# Minibinder variants against a gammaproteobacterial N-acetyltransferase domain protein

The target was an N-acetyltransferase domain-containing protein from Gammaproteobacteria. Its binding site lay across several β-strands and the loops around them.

Target sequence: MNKVVFRNCDENSEYWVALEKLFQTEWSDFQFVDTYKLESNLPPVIVALRENQVIGGLAYSRFKEPHGDSEVIWLNAVFVSNEWRGQGIASELINRGVRQVSATTQSNLYAYTNVPSLYESLDWLAVDIESELNHKVMKVPL

Starting binder, 68 residues: MDKRTELRVLRVTREDLRRLKRGEWVEAEGERARVTSVMIFYVEGDEAVKLVLAEGENADYLFEPAPQ

Backbone model:
Amino acid sequence: MNKVVFRNCDENSEYWVALEKLFQTEWSDFQFVDTYKLESNLPPVIVALRENQVIGGLAYSRFKEPHGDSEVIWLNAVFVSNEWRGQGIASELINRGVRQVSATTQSNLYAYTNVPSLYESLDWLAVDIESELNHKVMKVPL
Amino acid sequence: MDKRTELRVLRVTREDLRRLKRGEWVEAEGERARVTSVMIFYVEGDEAVKLVLAEGENADYLFEPAPQ
């Protein structure tokens, strides 16, 4: 029915600026320059496309492991346009995001989220952290 | 292999959180802790959230913004 295509892209991709703009519709201060610095060495972002338009995406950052002493890759931003929600696009972005990081040496991939049930449905586990915010740290073994 | 120290969550004002930078020392539950990692995270439906991790002798500390 609706054809959604997923692509990895970097700063040279035609979709890079489009994804940044899409994220800015949700987070007005979003800028890739804050997370994708030269020294960060992060994997490409993943975009979801419909008829060559960016309708969603996933980006990474580096942050320290909760119980470790090294900085590792985390999911940093995951967003799907409102009109395209409810079709499993976020889940597919996350699953593709996991596969991309599984080729690295880090043991777990982490996320900070207010929708832990989505991540649990994808076999992620809550990190044992007591928080009173409506947010959780989630992890998945790689 | 031994488990690492306990991880505790502390809530601070957004103003105090904004000033915390990697490598600085911060008071956490009666001890000094060294900020080891800082990052902004983007959570759908919410403002962007700065998270700070710091290491103390008794625990690791995750600093979150206080609810508004």

The target's strands presented F63, K64, W74, N76 and Y112, and its loops added W27, F30, N114 and H135. All structures and binding outcomes here were computational predictions, not measurements. Each variant made swaps in the binder and was compared with the parent, the best design up to that point.

Variant 1. M39Y and F41V changed the binder's third strand, where M39 lay against target S61 and F63, and F41 against target F63, W74 and Y112. The variant ranked far lower, and no reliable binding pose emerged. Valine probably left a gap among the aromatic rings, though the bulkier tyrosine may also have fitted poorly.

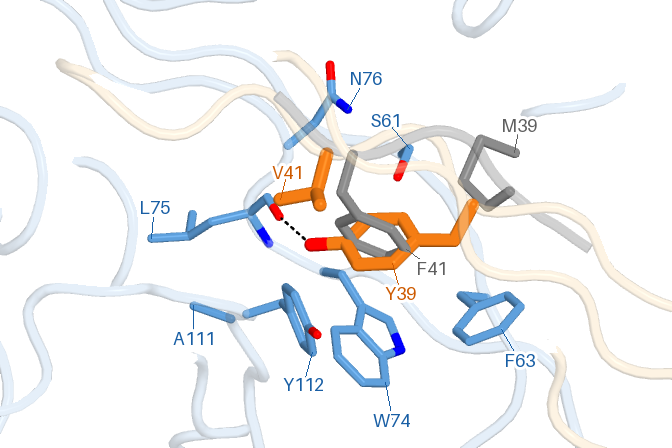
M39Y and F41V near target S61, F63, W74 and Y112, with old side chains gray, new ones orange and target residues blue. Dashes in these pictures mark polar contacts in a single prediction; only those that persist from model to model count as bonds in the text.

Variant 2. V49I enlarged a fourth-strand residue that rested on target Y112. It scored above the parent and replaced it. Isoleucine kept that contact and reached target H135, although binder D46 lost a hydrogen bond to target N114. The extra carbon probably filled spare room while preserving the β-branching that suits a strand.

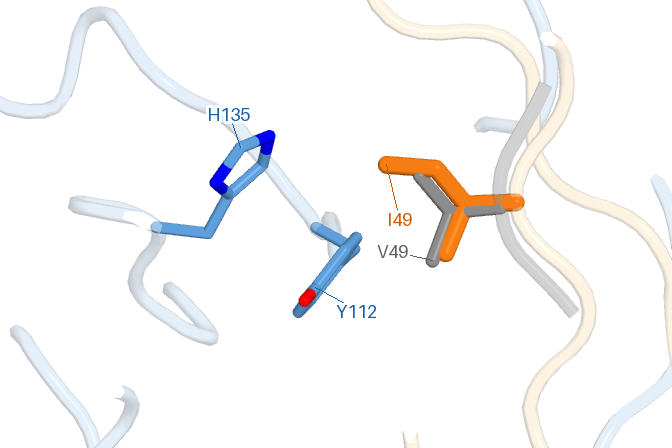
V49I beside target Y112 and H135.

Variant 3. L62I and E64Y altered the fifth strand. Binder L62 touched target F63, while binder E64 hydrogen-bonded to target Y112 and S131 and lay against L133. The pair was greatly inferior by the score. Isoleucine still met F63, but tyrosine only packed against Y112, and binder S37 lost its hold on target K64. The missing hydrogen bonds were a plausible cause, though neither swap was isolated.

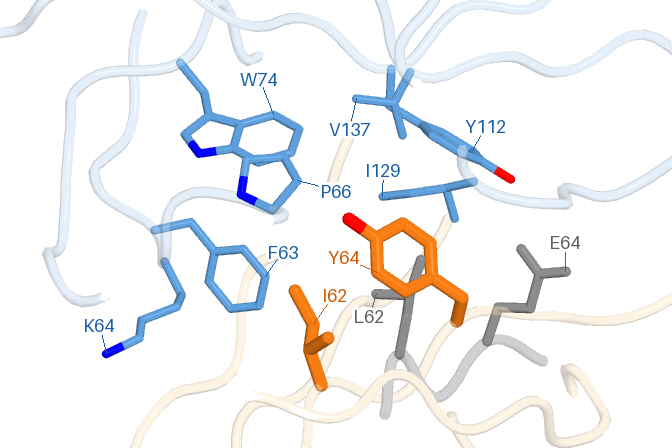
L62I and E64Y with target F63, K64 and Y112.

Variant 4. V52L and P65A replaced binder residues that only grazed target F63 and L133, respectively. The result scored far below the parent. Leucine remained marginal and alanine made no lasting contact. Elsewhere, binder S37 lost its bond to the target K64 backbone and binder F41 left target Y112, so the swaps may have acted indirectly, through the binder's own shape.

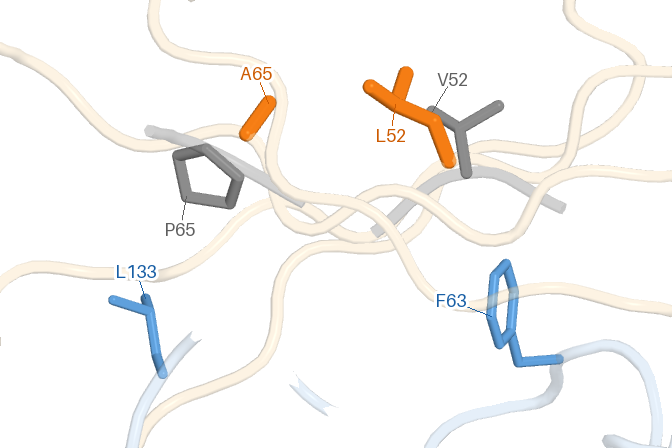
V52L and P65A with target F63 and L133.

Variant 5. L53Q and E55A lay on the fourth strand. Binder L53 packed against target F63 and K64, and binder E55 formed a salt bridge with K64 while sitting near the like-charged target D69. This variant ranked much lower and could not be placed with confidence. Losing a hydrophobic contact and a salt bridge together presumably outweighed any relief of repulsion.

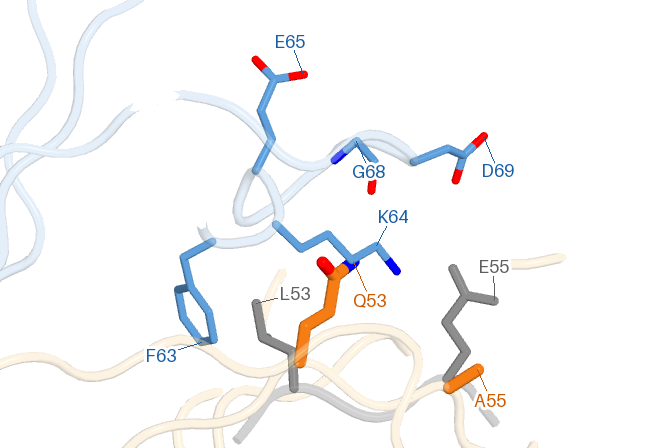
L53Q and E55A laid onto the parent's pose, near target F63, K64 and D69.

Variant 6. S37A and L51Q changed two binder residues touching target F63. S37 also hydrogen-bonded to target E71 and the K64 backbone, and L51 also met target Y112. By the score the variant was far inferior, with no dependable pose. Alanine removed a bonding hydroxyl and glutamine put a polar group between aromatic rings, and either could have been costly.

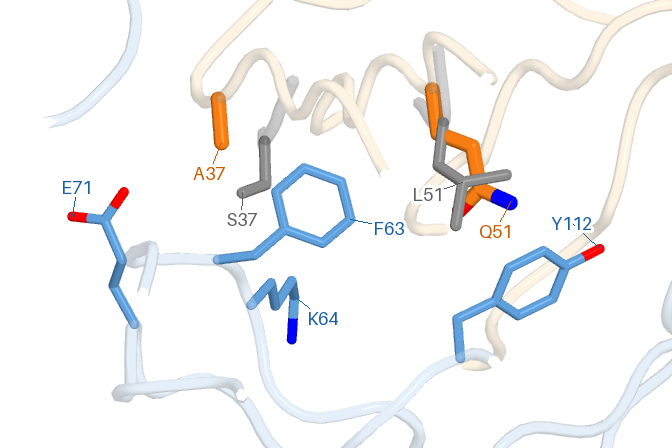
S37A and L51Q with target F63, K64, E71 and Y112.

Variant 7. R22S and E44D altered binder loop residues that formed salt bridges to target E71 and R85, respectively. E44 also touched target E26 and F79 and bonded to N114 through its backbone. The pair scored far below the parent, leaving the pose uncertain. Serine could not keep its bridge and aspartate shortened the acid's reach, but their effects could not be separated.

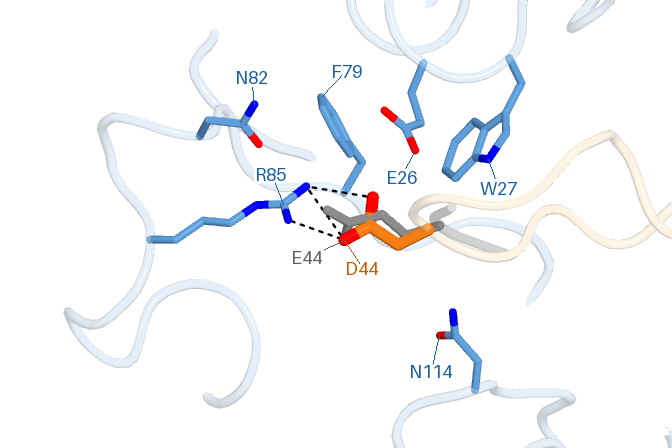
E44D among target E26, F79, R85 and N114.

Variant 8. R11F replaced a first-strand arginine that bonded to the target E130 backbone, lay along S131 and formed a salt bridge with E132. This single swap ranked far lower. Phenylalanine touched all three residues but made neither polar interaction, and binder S37 parted from target K64. The acidic loop appeared to suit arginine better than a nonpolar ring.

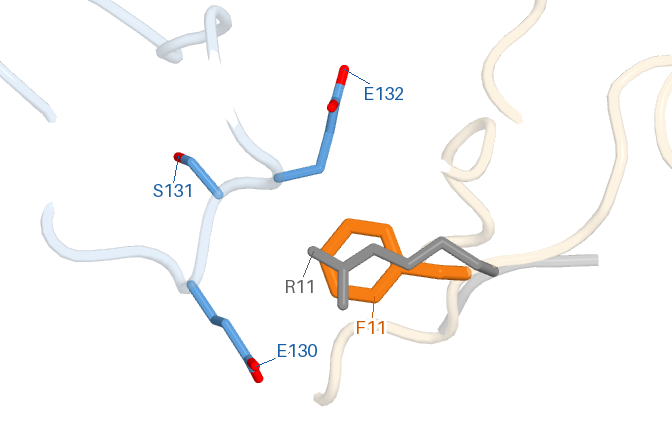
R11F against target E130, S131 and E132.

Variant 9. V43M and P67L were both binder loop swaps. V43 packed against target Y112, N114 and H135 and bonded to W27 through its backbone, while P67 brushed target E132 and L133. The variant was inferior by the score. Methionine kept valine's contacts and added target T113, and leucine settled on L133. The contacts did not explain the drop, though greater flexibility may have played a part.

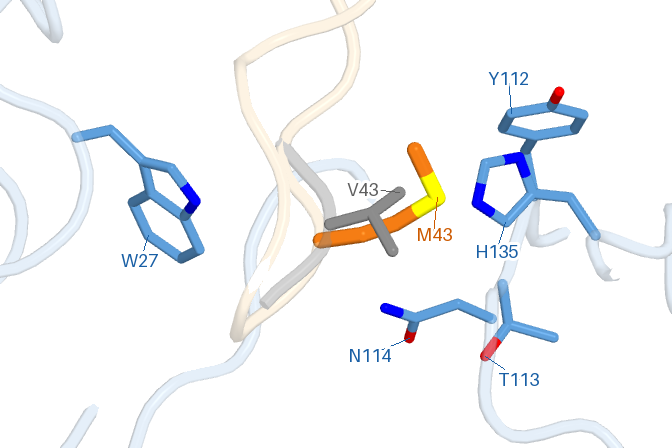
V43M with target W27, Y112, T113, N114 and H135.

Variant 10. S37A was paired with D46L. Binder S37 held target K64 and E71 by hydrogen bonds, and binder D46, in a loop, bonded to target H135. Together the swaps ranked much lower. Alanine retained only its packing on target F63. Leucine lay against target N114 and made a backbone bond to W27, but lost H135. Removing polar bonds at two separate spots probably accounted for the fall.

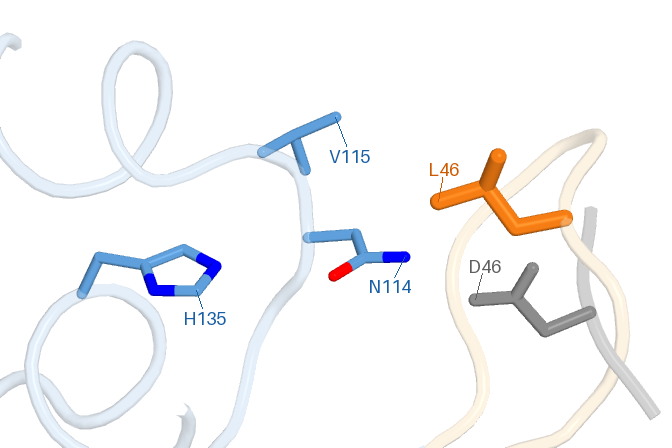
D46L near target N114 and H135.

Variant 11. I40L and Y42F changed two binder residues whose backbones bonded to target N76. Y42 also packed against target W27, F30, N76 and A77. The variant scored below the parent, yet all these contacts survived. Isoleucine's preference for strands or tyrosine's hydroxyl may have mattered, but the contacts offered no explanation.

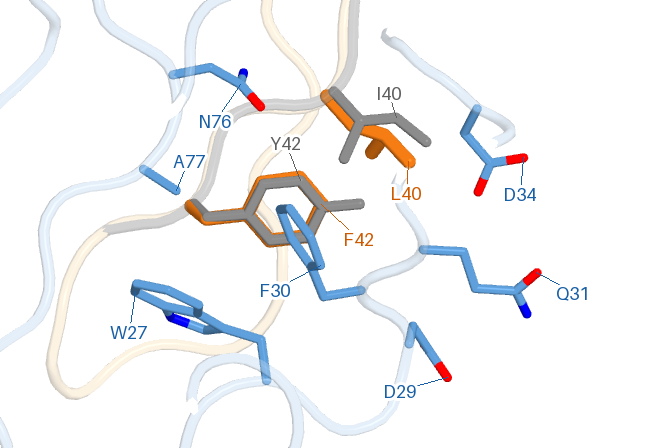
I40L and Y42F with target W27, F30, N76 and A77.

Variant 12. R11K was combined with E64Y. Binder R11 engaged target E130 to E132, and binder E64 bonded to target Y112 and S131. The combination was greatly inferior by the score and yielded no trustworthy pose. Lysine kept the charge, though with fewer hydrogen-bonding options. E64Y had also been part of the drop in variant 3, which cast suspicion on it without clearing R11K.

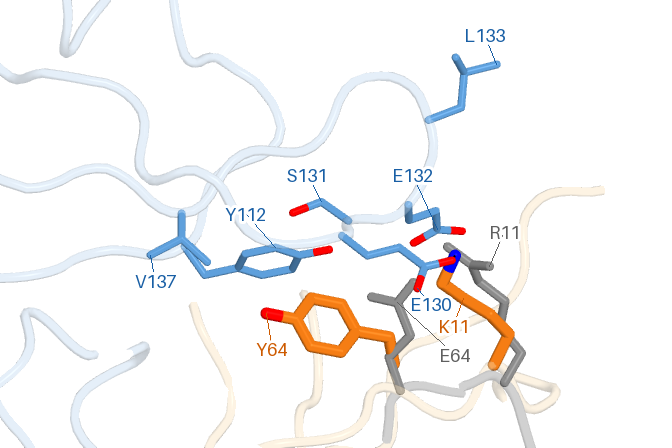
R11K and E64Y with target Y112, E130, S131 and E132.

Variant 13. V43N and G45R shared a binder loop, where V43 contacted target W27, Y112, N114 and H135, and the G45 backbone bonded to target E26. The variant ranked far lower. The binder shifted, with asparagine holding only target N114 and arginine resting on target V115, and the bonds to W27 and E26 disappeared. The loop may have needed glycine's small size, valine's nonpolar surface or both.

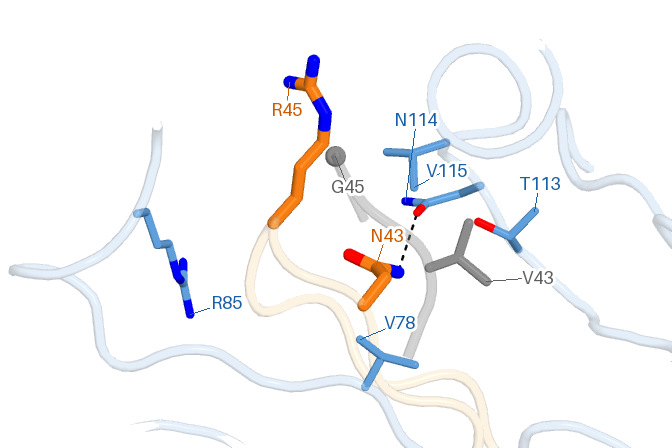
V43N and G45R near target N114 and V115, with the old binder laid onto the new pose.

Variant 14. R4L changed a binder loop residue with no lasting target contact, and L53V shortened one lying on target F63 and K64. The pair was superior by the score and became the parent. L4 stayed clear of the target, and V53 kept both contacts. Binder S37 gained packing on target E71, binder D60 formed a salt bridge with K64, and binder E55 was no longer close to target D69. These adjustments may have helped, but neither swap could be credited alone.

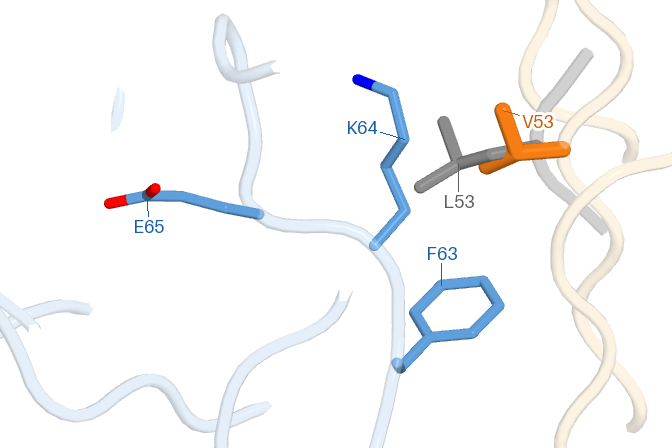
L53V beside target F63 and K64.

Variant 15. D46E lengthened the binder acid that bonded to target H135, and V53Y enlarged the residue on target F63 and K64. This variant ranked higher and was carried forward. Glutamate bonded to target N114 as well as H135, and to W27 through its backbone. Tyrosine kept valine's contacts, reached target P66 and bonded to the H67 backbone. Binder E55 took over the K64 salt bridge from D60. Longer reach plausibly helped at either position.

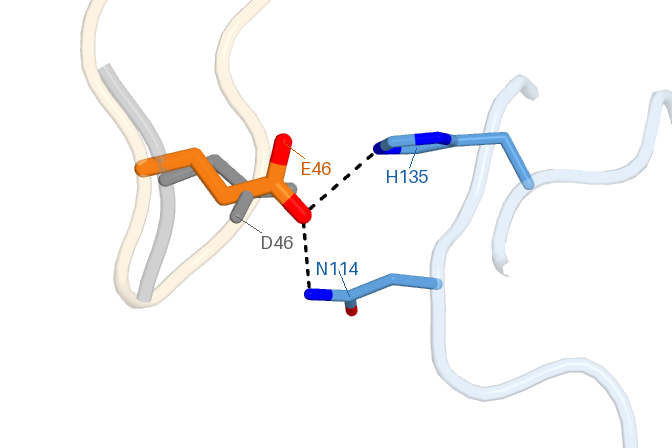
D46E with target N114 and H135.

Variant 16. E44P replaced the binder glutamate that touched target F79, formed a salt bridge with R85 and bonded to N114 through its backbone. It scored about level with the parent, which was retained. Proline kept the backbone bond and packed against target W27, while binder I49 lost target H135. The salt bridge thus seemed dispensable here, perhaps offset by the new packing or a stiffer loop.

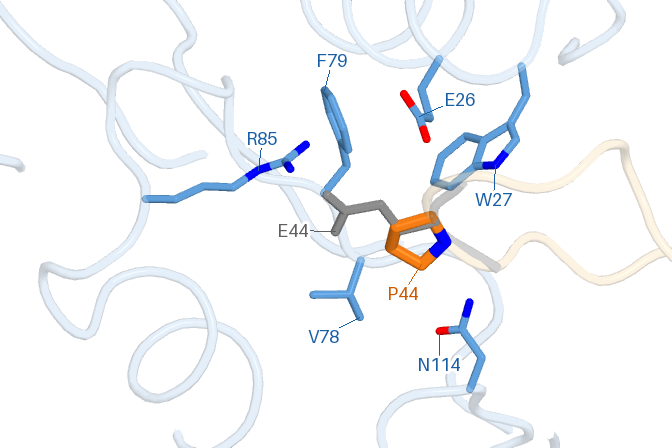
E44P among target W27, F79, R85 and N114.

Variant 17. R11N was paired with V43N. In this parent, binder R11 simply lay against target L133, and binder V43 packed on target Y112 and N114 with a backbone bond to W27. The variant scored below the parent. N11 barely reached target E132, and N43 kept W27 and N114 but traded Y112 for T113. Lost packing at both positions was a likely cause.

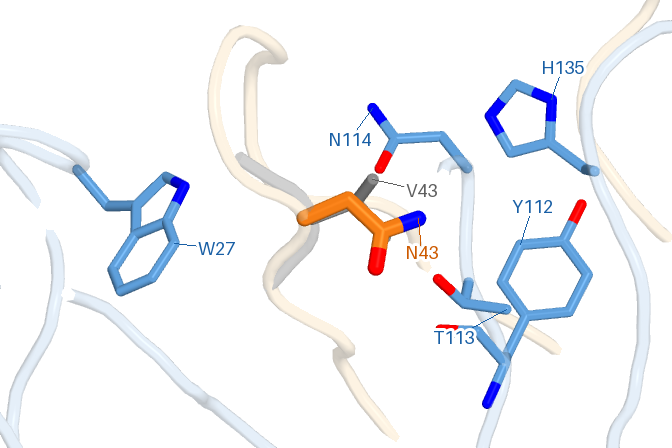
V43N with target W27, Y112, T113 and N114.

The best design overall was variant 15, which carried R4L, D46E, V49I and L53Y relative to the starting binder. It ranked far higher than the start, and its interface was predicted with confidence.

Final binder: MDKLTELRVLRVTREDLRRLKRGEWVEAEGERARVTSVMIFYVEGEEAIKLVYAEGENADYLFEPAPQ

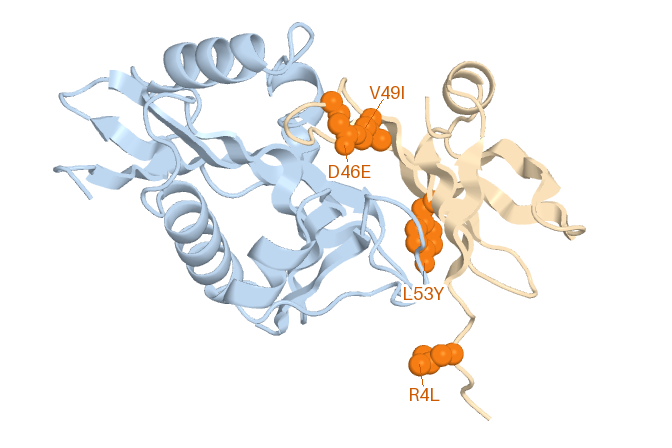
The final complex, with the target pale blue, the binder pale orange and side chains that differ from the start as orange spheres.

The predictions favored a hydrophobic center, with binder M39, F41, I49 and L51 covering the target's F63, W74 and Y112 patch. Isoleucine was preferred to valine at 49. Binder I40 and Y42 anchored the backbone to target N76, with the Y42 ring against target W27 and F30. In the following loop, the favored binder had a compact nonpolar residue at 43, glycine at 45 and glutamate at 46 to reach target N114 and H135. Position 44 accepted either glutamate or proline.

Around that center, the predictions favored serine at binder 37 for target K64 and E71, arginines at 11 and 22, and acids at 55 and 64 for target K64 and Y112, respectively. Binder position 53 accepted leucine, valine or tyrosine, with tyrosine reaching furthest. The predictions argued against phenylalanine at 11 and, less firmly because the swaps came in pairs, against shrinking F41, placing polar amides at 43, 51 or 53, or removing the hydrogen-bonding groups of S37, E46 and E64.